# Notebook: minibinder variants against a PemK/MazF family toxin

The target is a type II toxin-antitoxin system PemK/MazF family toxin from Lactobacillales.

Target sequence: MKAMDIYIADVPFDDIDKSKVRPALVVKVSQNRVNVFKITSKYKNKSNVIKQLYYPIKEWKSAGLSHPSYVDTHRTYNLPQEKIFAKKPLGKLSDIDRIQLFEFIQAKLGEQKRQK

Starting binder, 70 residues: MSEEEIKKEAKEIMKEFIKELKKEGGEDSKQLASMLEFLFEFLDVYFEIAKKYGKTNKFPFLEFLKKLKN

Co-folded model of the target and the binder:
């Protein structure tokens, strides 16, 4: 398991005691835990504020995804490794998406810089 | 400055920021910390791939981080 790999994981919803099995992008691997971003194909019904934090994956098919998909960068989720369901990843982000995701997040971070 | 020195300083700045943001708490600070954790984990990979695609060796990322800190 490696950063930028995509796994199928059981990811909790925000603010409710439920979860959903979905693609997740690995950010950091620790002892028994994995820090991930959610991946989603559901974009159209989100507010403009939420959509600003969704990175559109350019080469989603080569990454192992079956639909046009987005990395939801609004937060990471720290999951126990038991919530990652396969020994092998579904896929991994392409080099172009790794570059563009990095630059996307850098730009969003700069937009939220403090004004003091 | 060498590329390795730039990456090391950038990582130190990001570690300090992440620590400060987690100490503040709140959803906005957690979101910023998550963004910085991503940049921290992938800085080396970003540099490696950027060289493959002919991006410049200029390092505006370190200047960006110093500006963000202040």
């Amino acid at each position: 398991m490696k950063a930028m790999d995509i796994y199928i994981a059981d990811v909790p919803f925000d603010d409710i005691d439920k979860s959903k099995v979905r693609p997740a992008l690995v950010v950091k691997v620790s002892q028994n835990r994995v820090n991930v971003f959610k991946i989603t194909s559901k974009y159209k019904n989100k507010s403009n504020v939420i959509k600003q934090l969704y990175y559109p994956i350019k080469e989603w098919k080569s990454a192992g995804l079956s639909h046009p998909s987005y990395v939801d960068t609004h937060r990471t989720y720290n999951l126990p490794q038991e919530k990652i369901f396969a020994k092998k990843p579904l896929g991994k982000l392409s080099d172009i998406d790794r570059i563009q995701l990095f630059e996307f997040i850098q730009a969003k971070l700069g937009e939220q810089k403090r004004q003091k | 400055m060498s590329e390795e020195e730039i990456k090391k300083e950038a990582k130190e700045i990001m570690k300090e920021f992440i620590k400060e943001l987690k100490k503040e708490g709140g959803e906005d600070s957690k979101q910023l910390a998550s963004m910085l954790e991503f940049l921290f984990e992938f800085l080396d990979v970003y540099f490696e791939i950027a060289k493959k695609y002919g991006k410049t060796n200029k390092f505006p990322f370190l200047e960006f981080l110093k500006k963000l800190k202040n």

Structures and binding changes alike are computed: each variant is judged by how a structure prediction model rates its interface, and nothing here has been measured.

1. S34T/F42L — predicted call: no difference. Both changes sit on binder helix 2. In the parent, here the starting binder, S34 only grazes target T76, while F42 lies against target M4 and F102. T34 makes fuller contact with T76 and adds N35; L42 keeps both of F42's partners. Nearby, Q31 trades its H-bond with target Q112 for one to the backbone of T76, and M35 gives up I105 and K108 but gains F37. Leucine is still greasy enough for M4 and F102, which may be why little changes. The parent stays.

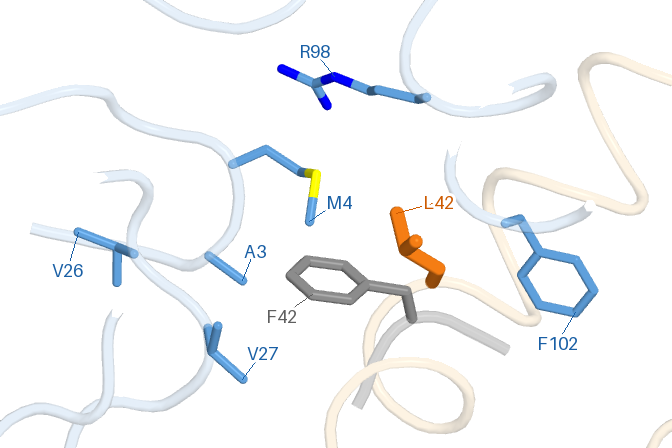
F42L, with the old side chain in gray, the new one in orange and target residues including M4, V27, R98 and F102 in blue. The close-ups each come from a single predicted structure, whose polar contacts are dashed; the text goes by what most predictions agree on, which may be fewer bonds.

2. If I had to sum up E20Q/E24F in a word, it'd be worse, as a prediction. Both positions are on binder helix 1, and neither touches the target steadily before or after the changes. The contacts therefore don't explain the drop. One possibility is that swapping two acidic side chains for a neutral one and a large greasy one disturbs the binder itself, but nothing here tests that, or separates the two changes. The parent stays.

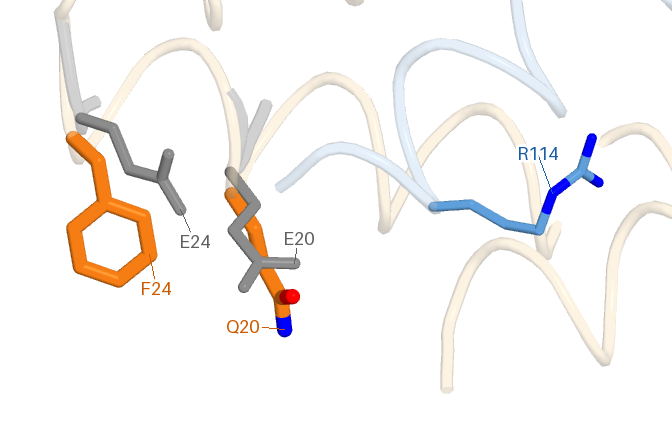
E24F and E20Q, with target residue R114 drawn.

3. What F61P does, basically, is reduce predicted binding, and by a large margin. F61 is on binder helix 3, where its ring lies against target F102 and Q106. P61 still reaches F102 but loses Q106. Proline is smaller, has no aromatic ring and fits poorly inside a helix, so the likely cost is both lost contact and a strained helix. This is a single change, so the loss belongs to it alone. The parent stays.

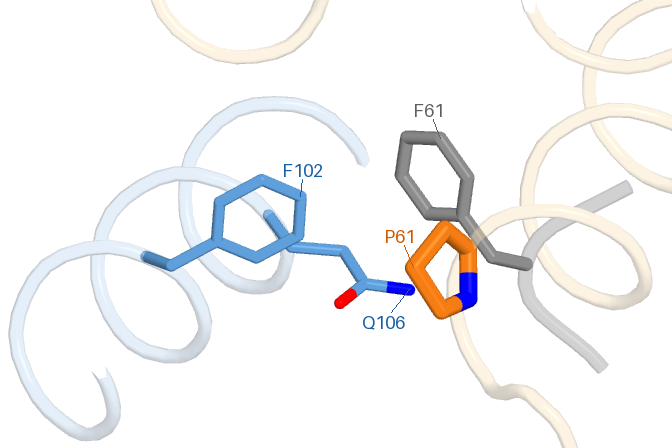
F61P, with target residues F102 and Q106 drawn.

4. In the event of M35N/L39F/Y46L/I49V, affinity for the target will probably decrease, and sharply. All four lie on helix 2. In the parent, M35 covers target I105, K108 and L109; L39 covers F102 and I105; Y46 touches I99, F102 and E103 and H-bonds to E103; I49 meets D95, R98 and I99. For the variant, the model settles on no trustworthy placement, so its new contacts can't be read. Putting polar asparagine among greasy neighbors and removing tyrosine's hydroxyl are plausible costs, but the four changes can't be separated. The parent stays.

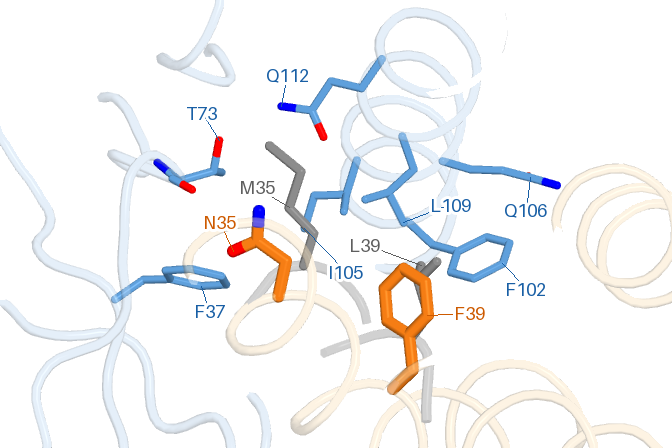
M35N and L39F, with target residues including F102, I105, L109 and Q112 drawn.

5. Variant Q31T/V45T/Y53R/K55Q on the binder; predicted affinity matched to the parent. Q31, V45 and Y53 are on helix 2, K55 in the loop after it. T31 swaps the H-bond with target Q112 for contact with H74 and an H-bond to its backbone. V45's slight touch on R98 disappears, R53 keeps only a light brush with I96 and I99 where Y53 lay on D95 and I99, and Q55 loses K55's salt bridge with E103. E27 gains a salt bridge with target R75. Perhaps the gains near H74 and R75 offset the losses at the other end. The parent stays.

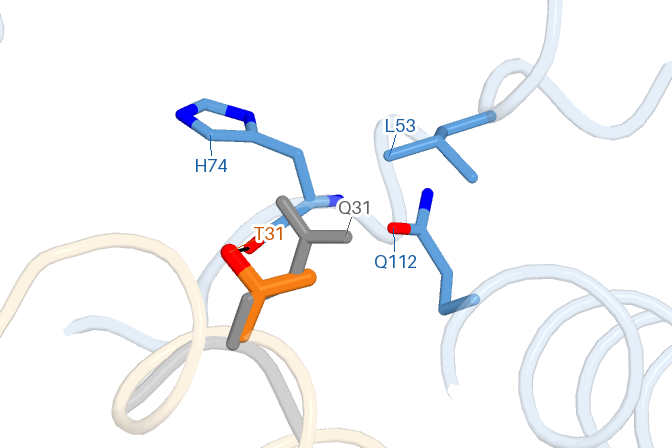
Q31T, with target residues L53, H74 and Q112 drawn.

6. The L43F/K52Q variant's affinity for the target is estimated to be close to that of the parent. Both are helix 2 positions. L43 rests on target F102, and F43 touches it only lightly; K52 has a faint contact with D95, which Q52 lacks. Y53 also lets go of D95. These were modest contacts to begin with, which may be why losing them costs little. The parent stays.

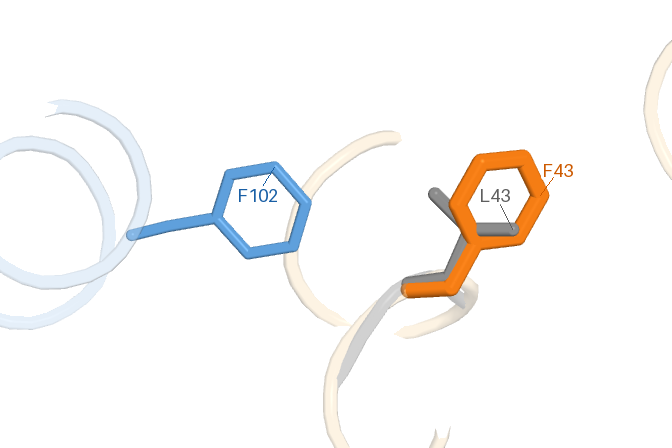
L43F, with target residue F102 drawn.

7. Q31L/E41M — predicted call: no difference. On helix 2, Q31's H-bond to target Q112 gives way to L31's greasy contact with L53. E41 holds K28 by contact and a salt bridge; M41 keeps the contact, adds V27 and has no charge to offer. F38 loses V27 in turn. It looks like an even trade of polar contacts for greasy ones, so neither the H-bond nor the salt bridge appears essential. The parent stays.

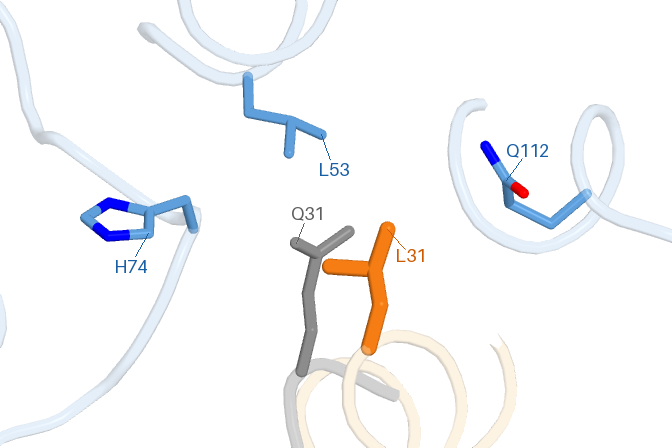
Q31L, with target residues L53, H74 and Q112 drawn.

8. If I had to sum up L32Y/E37H in a word, it'd be neutral, as predicted. L32, on helix 2, lies on target L109 and Q112. Y32 keeps both and adds H-bonds to Q112 and the backbone of L109. E37 has no steady partner, whereas H37 rests on K28. L39 picks up L109 as F64 loses it. The new H-bonds bring no visible benefit, perhaps because the shift at F64 cancels them. The parent stays.

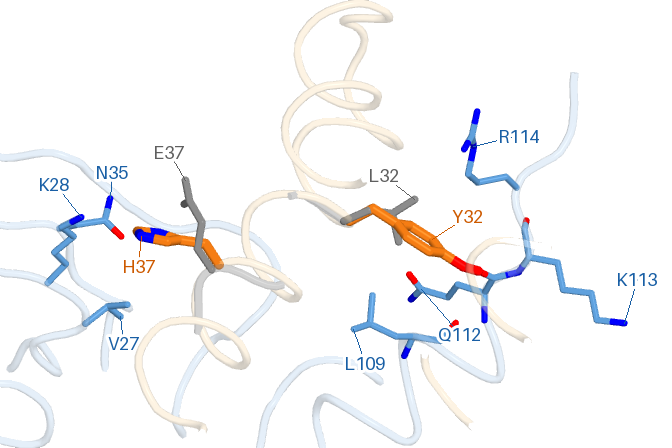
L32Y and E37H, with target residues including K28, N35, L109 and Q112 drawn.

9. What F61Y does, basically, is reduce predicted binding. On helix 3, Y61 keeps F61's contacts with target F102 and Q106 and even gains an H-bond to Q106, but neighboring F64 loses L109. The likely reading is that the added hydroxyl is poorly accommodated in a greasy spot, and one new H-bond doesn't repay it. The parent stays.

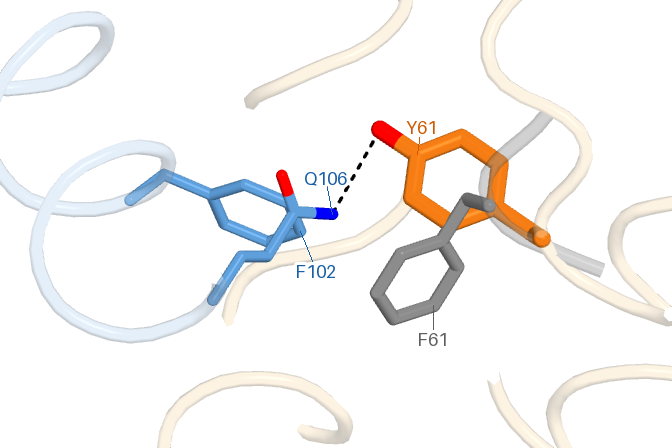
F61Y, with target residues F102 and Q106 drawn.

10. In the event of L32Q/I49L, affinity for the target will probably increase. Both are on helix 2. Q32 keeps L32's contact with target L109 but drops Q112; L49 touches the same D95, R98 and I99 as I49 did. M35 loses K108. On paper contacts are lost, so they don't explain the gain, and the two changes aren't separated. Both are carried forward, and this variant becomes the parent.

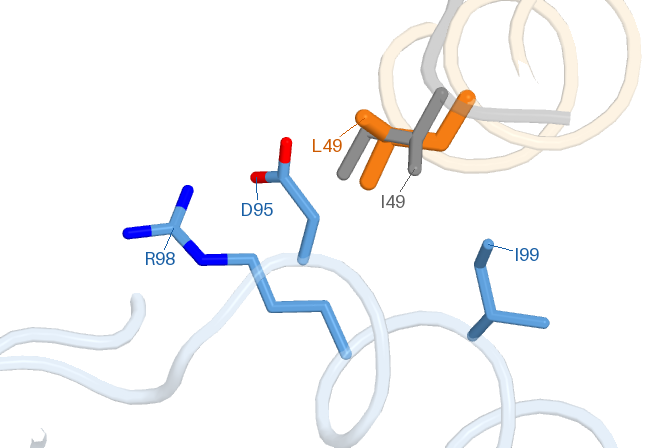
I49L, with target residues D95, R98 and I99 drawn.

11. Variant F42E on the binder; predicted affinity increased relative to the parent. In the new parent, F42 on helix 2 lies against target A3, M4 and V27. E42 touches M4 and F102 instead and forms a salt bridge with R98. The negative charge facing a positive target residue is the likely source of the gain, and as a single change it earns the credit. F42E is carried forward, joining L32Q and I49L in the parent.

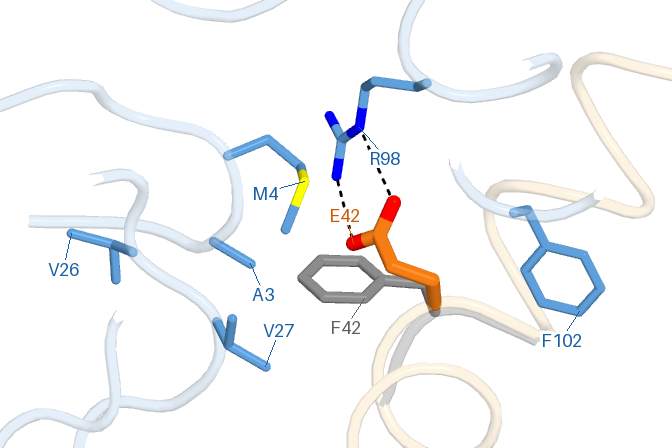
F42E, with target residues including M4, V27, R98 and F102 drawn.

12. The G26S/E37L/L39M/Y53R variant's affinity for the target is estimated to be higher than that of the parent. G26 is in a loop and touches nothing on the target, as S26 does. On helix 2, L37 rests properly on N35, which E37 only grazed; M39 keeps L39's F102 and I105 and adds Q106; R53 holds I99 but drops Y53's D95 and I96. V45 gains R98, while the salt bridges E41–K28 and K52–D95 go. Longer, flexible methionine may suit its greasy patch, but the four changes share the credit. All are carried forward into a new parent.

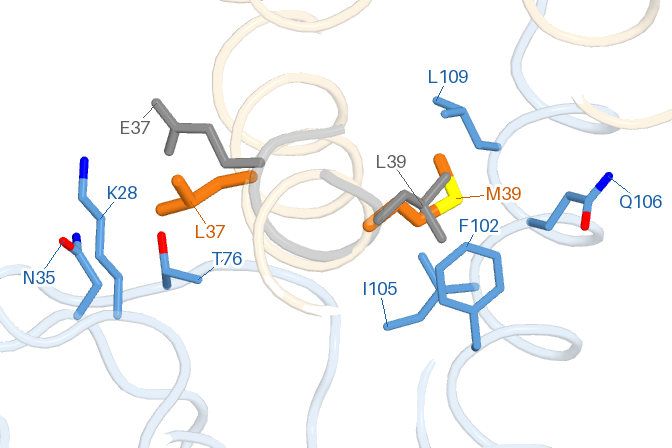
L39M and E37L, with target residues including N35, F102, I105 and Q106 drawn.

13. F64V/L68D — predicted call: worse. Both are on helix 3. F64 covers target Q106, L109 and G110, while V64 reaches only K113. L68 touches L109 and K113; D68 keeps K113, with a salt bridge, but loses L109. F61 also swaps F102 for L109. The smaller and the charged side chain probably give up greasy cover that a salt bridge doesn't replace, though the pair isn't separated. The parent stays.

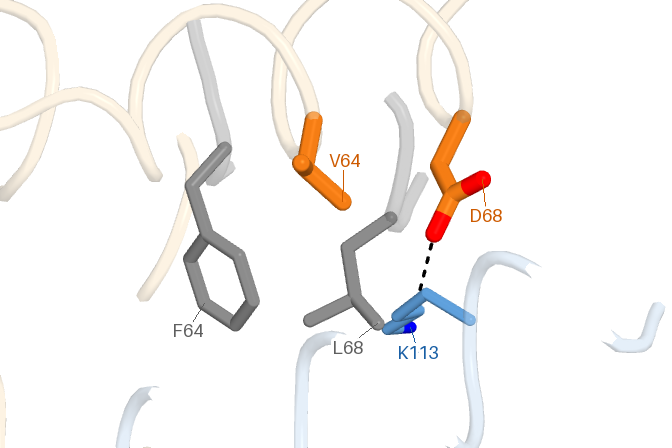
L68D and F64V, the old binder laid onto the new pose, with target residue K113 drawn.

14. If I had to sum up K30M/Q31L/E42Q/L49K in a word, it'd be worse, and the predicted drop is large. All are on helix 2. M30 removes a positive charge near target R75. L31 trades Q31's H-bond with Q112 for contacts with L53, H74 and Q112. Q42 keeps M4 and F102 but loses E42's salt bridge with R98. K49 gains a salt bridge with D95 yet sits near R98, a like charge. Less negative and more positive charge around R98 is a plausible cause, but four changes together prove nothing individually. The parent stays.

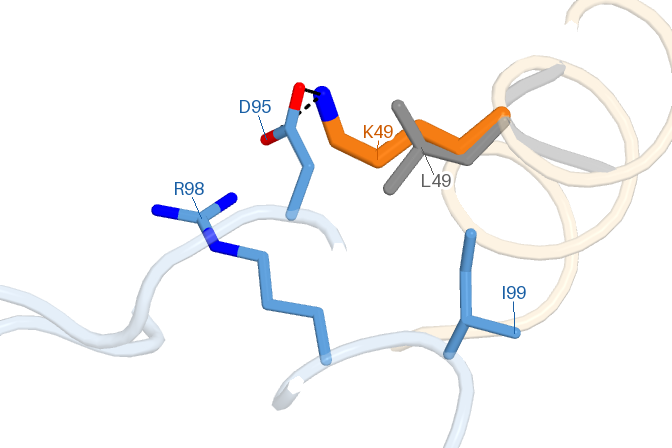
L49K, with target residues D95, R98 and I99 drawn.

15. What Q31T does, basically, is leave predicted binding as it was. In the parent, Q31 touches target H74 and H-bonds to Q112. T31 keeps H74, H-bonds to its backbone and to R75, and gives up Q112. E27's backbone also H-bonds to R75, and M35 reaches L53. One set of polar contacts seems to stand in for another. The parent stays.

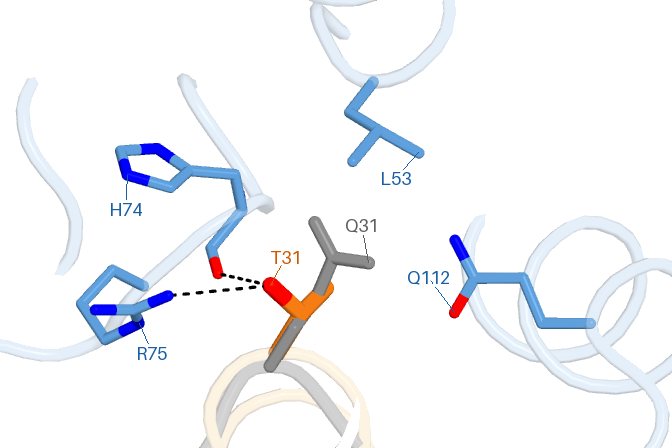
Q31T, with target residues L53, H74, R75 and Q112 drawn.

16. In the event of E41D/F61Y, affinity for the target will probably decrease, by a large margin. On helix 2, D41 keeps E41's contact with target K28 and adds a salt bridge. On helix 3, Y61 keeps F102 and Q106 and gains an H-bond to Q106. Elsewhere, S34 loses R75 and its H-bond to the backbone of T76. F61Y was unfavorable alone in an earlier parent, so the hydroxyl may contribute again, but the share due to E41D is unknown. The parent stays.

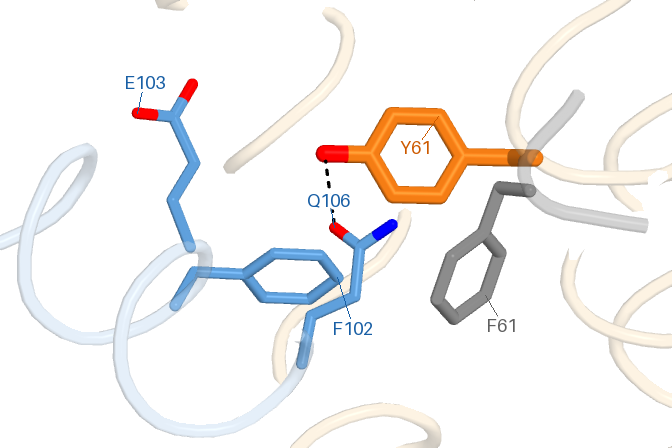
F61Y, with target residues F102, E103 and Q106 drawn.

17. Variant F40K on the binder; predicted affinity matched to the parent. F40 is on helix 2 but has no steady target contact, and K40 merely comes near K28, a like charge. With no contact to lose, the swap probably matters little, and the nearby positive charge shows no visible penalty. The parent stays.

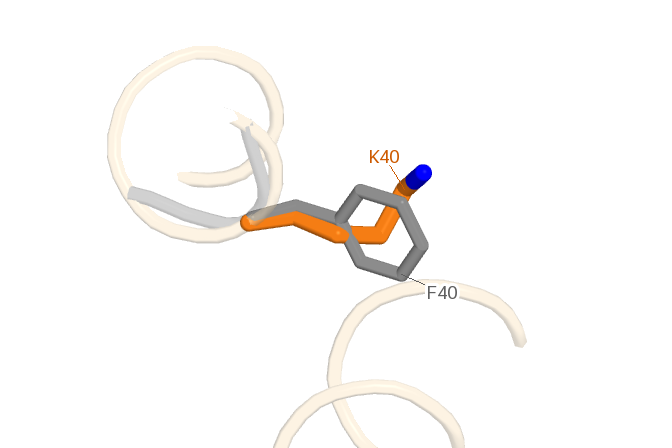
F40K, with no target residue close enough to be drawn.

18. The A50G/K55R variant's affinity for the target is estimated to be close to that of the parent. Neither A50 nor G50, on helix 2, touches the target. In the following loop, K55 has a salt bridge with E103, and R55 has no steady contact at all. That salt bridge probably contributes little. The parent stays.

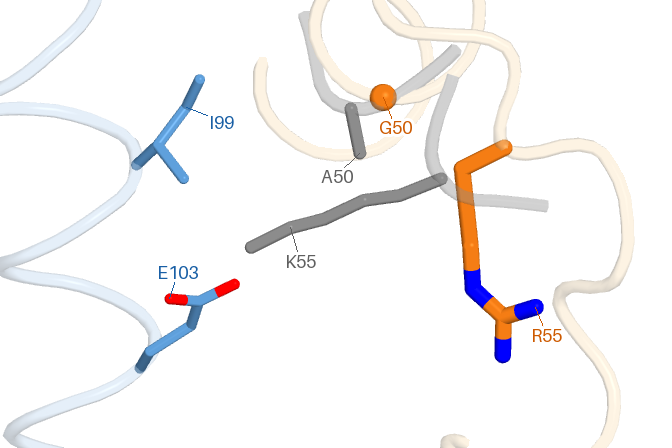
K55R and A50G, with target residues I99 and E103 drawn.

The overall best is the variant from paragraph 12, carrying G26S, L32Q, E37L, L39M, F42E, I49L and Y53R, and predicted to bind far better than the starting binder.

Final binder: MSEEEIKKEAKEIMKEFIKELKKEGSEDSKQQASMLLFMFEELDVYFELAKKRGKTNKFPFLEFLKKLKN

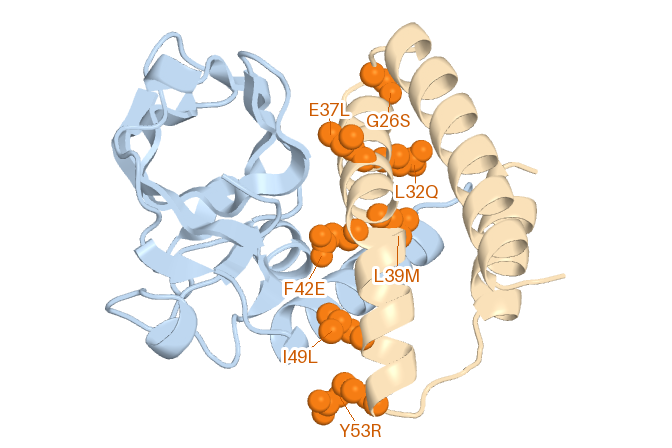
The whole final complex, target pale blue and binder pale orange, with the side chains that differ from the start as orange spheres.

What this target wants, as far as the predictions favor anything, is a mostly greasy helix 2 laid against its F102, I105 and L109, braced by helix 3. M35, L36, F38 and M39 supply that cover in the final binder, and Y46 adds contact and an H-bond at E103.

Position 61 gives the clearest lesson: keep phenylalanine. Proline is predicted to be far worse and tyrosine worse, even with an extra H-bond. Large greasy side chains at 64 and 68 also look worth keeping, though they were changed only together.

Position 42 favors a negative charge near target R98 over phenylalanine. Position 49 favors leucine, but less firmly: its gain came alongside L32Q, and the valine and lysine variants each carried three other changes.

Other places are forgiving. Position 31 accepts threonine, position 40 accepts lysine, and the salt bridges from K55 to E103 and from E41 to K28 seem dispensable. Arginine at 53 appears in both a neutral and a better variant, never alone.

What to avoid is proline or an added hydroxyl at 61 and, more tentatively, extra positive charge near R98 or polar groups amid the greasy contacts. Counting contacts is not enough: some variants gain H-bonds or salt bridges and are still predicted to bind worse.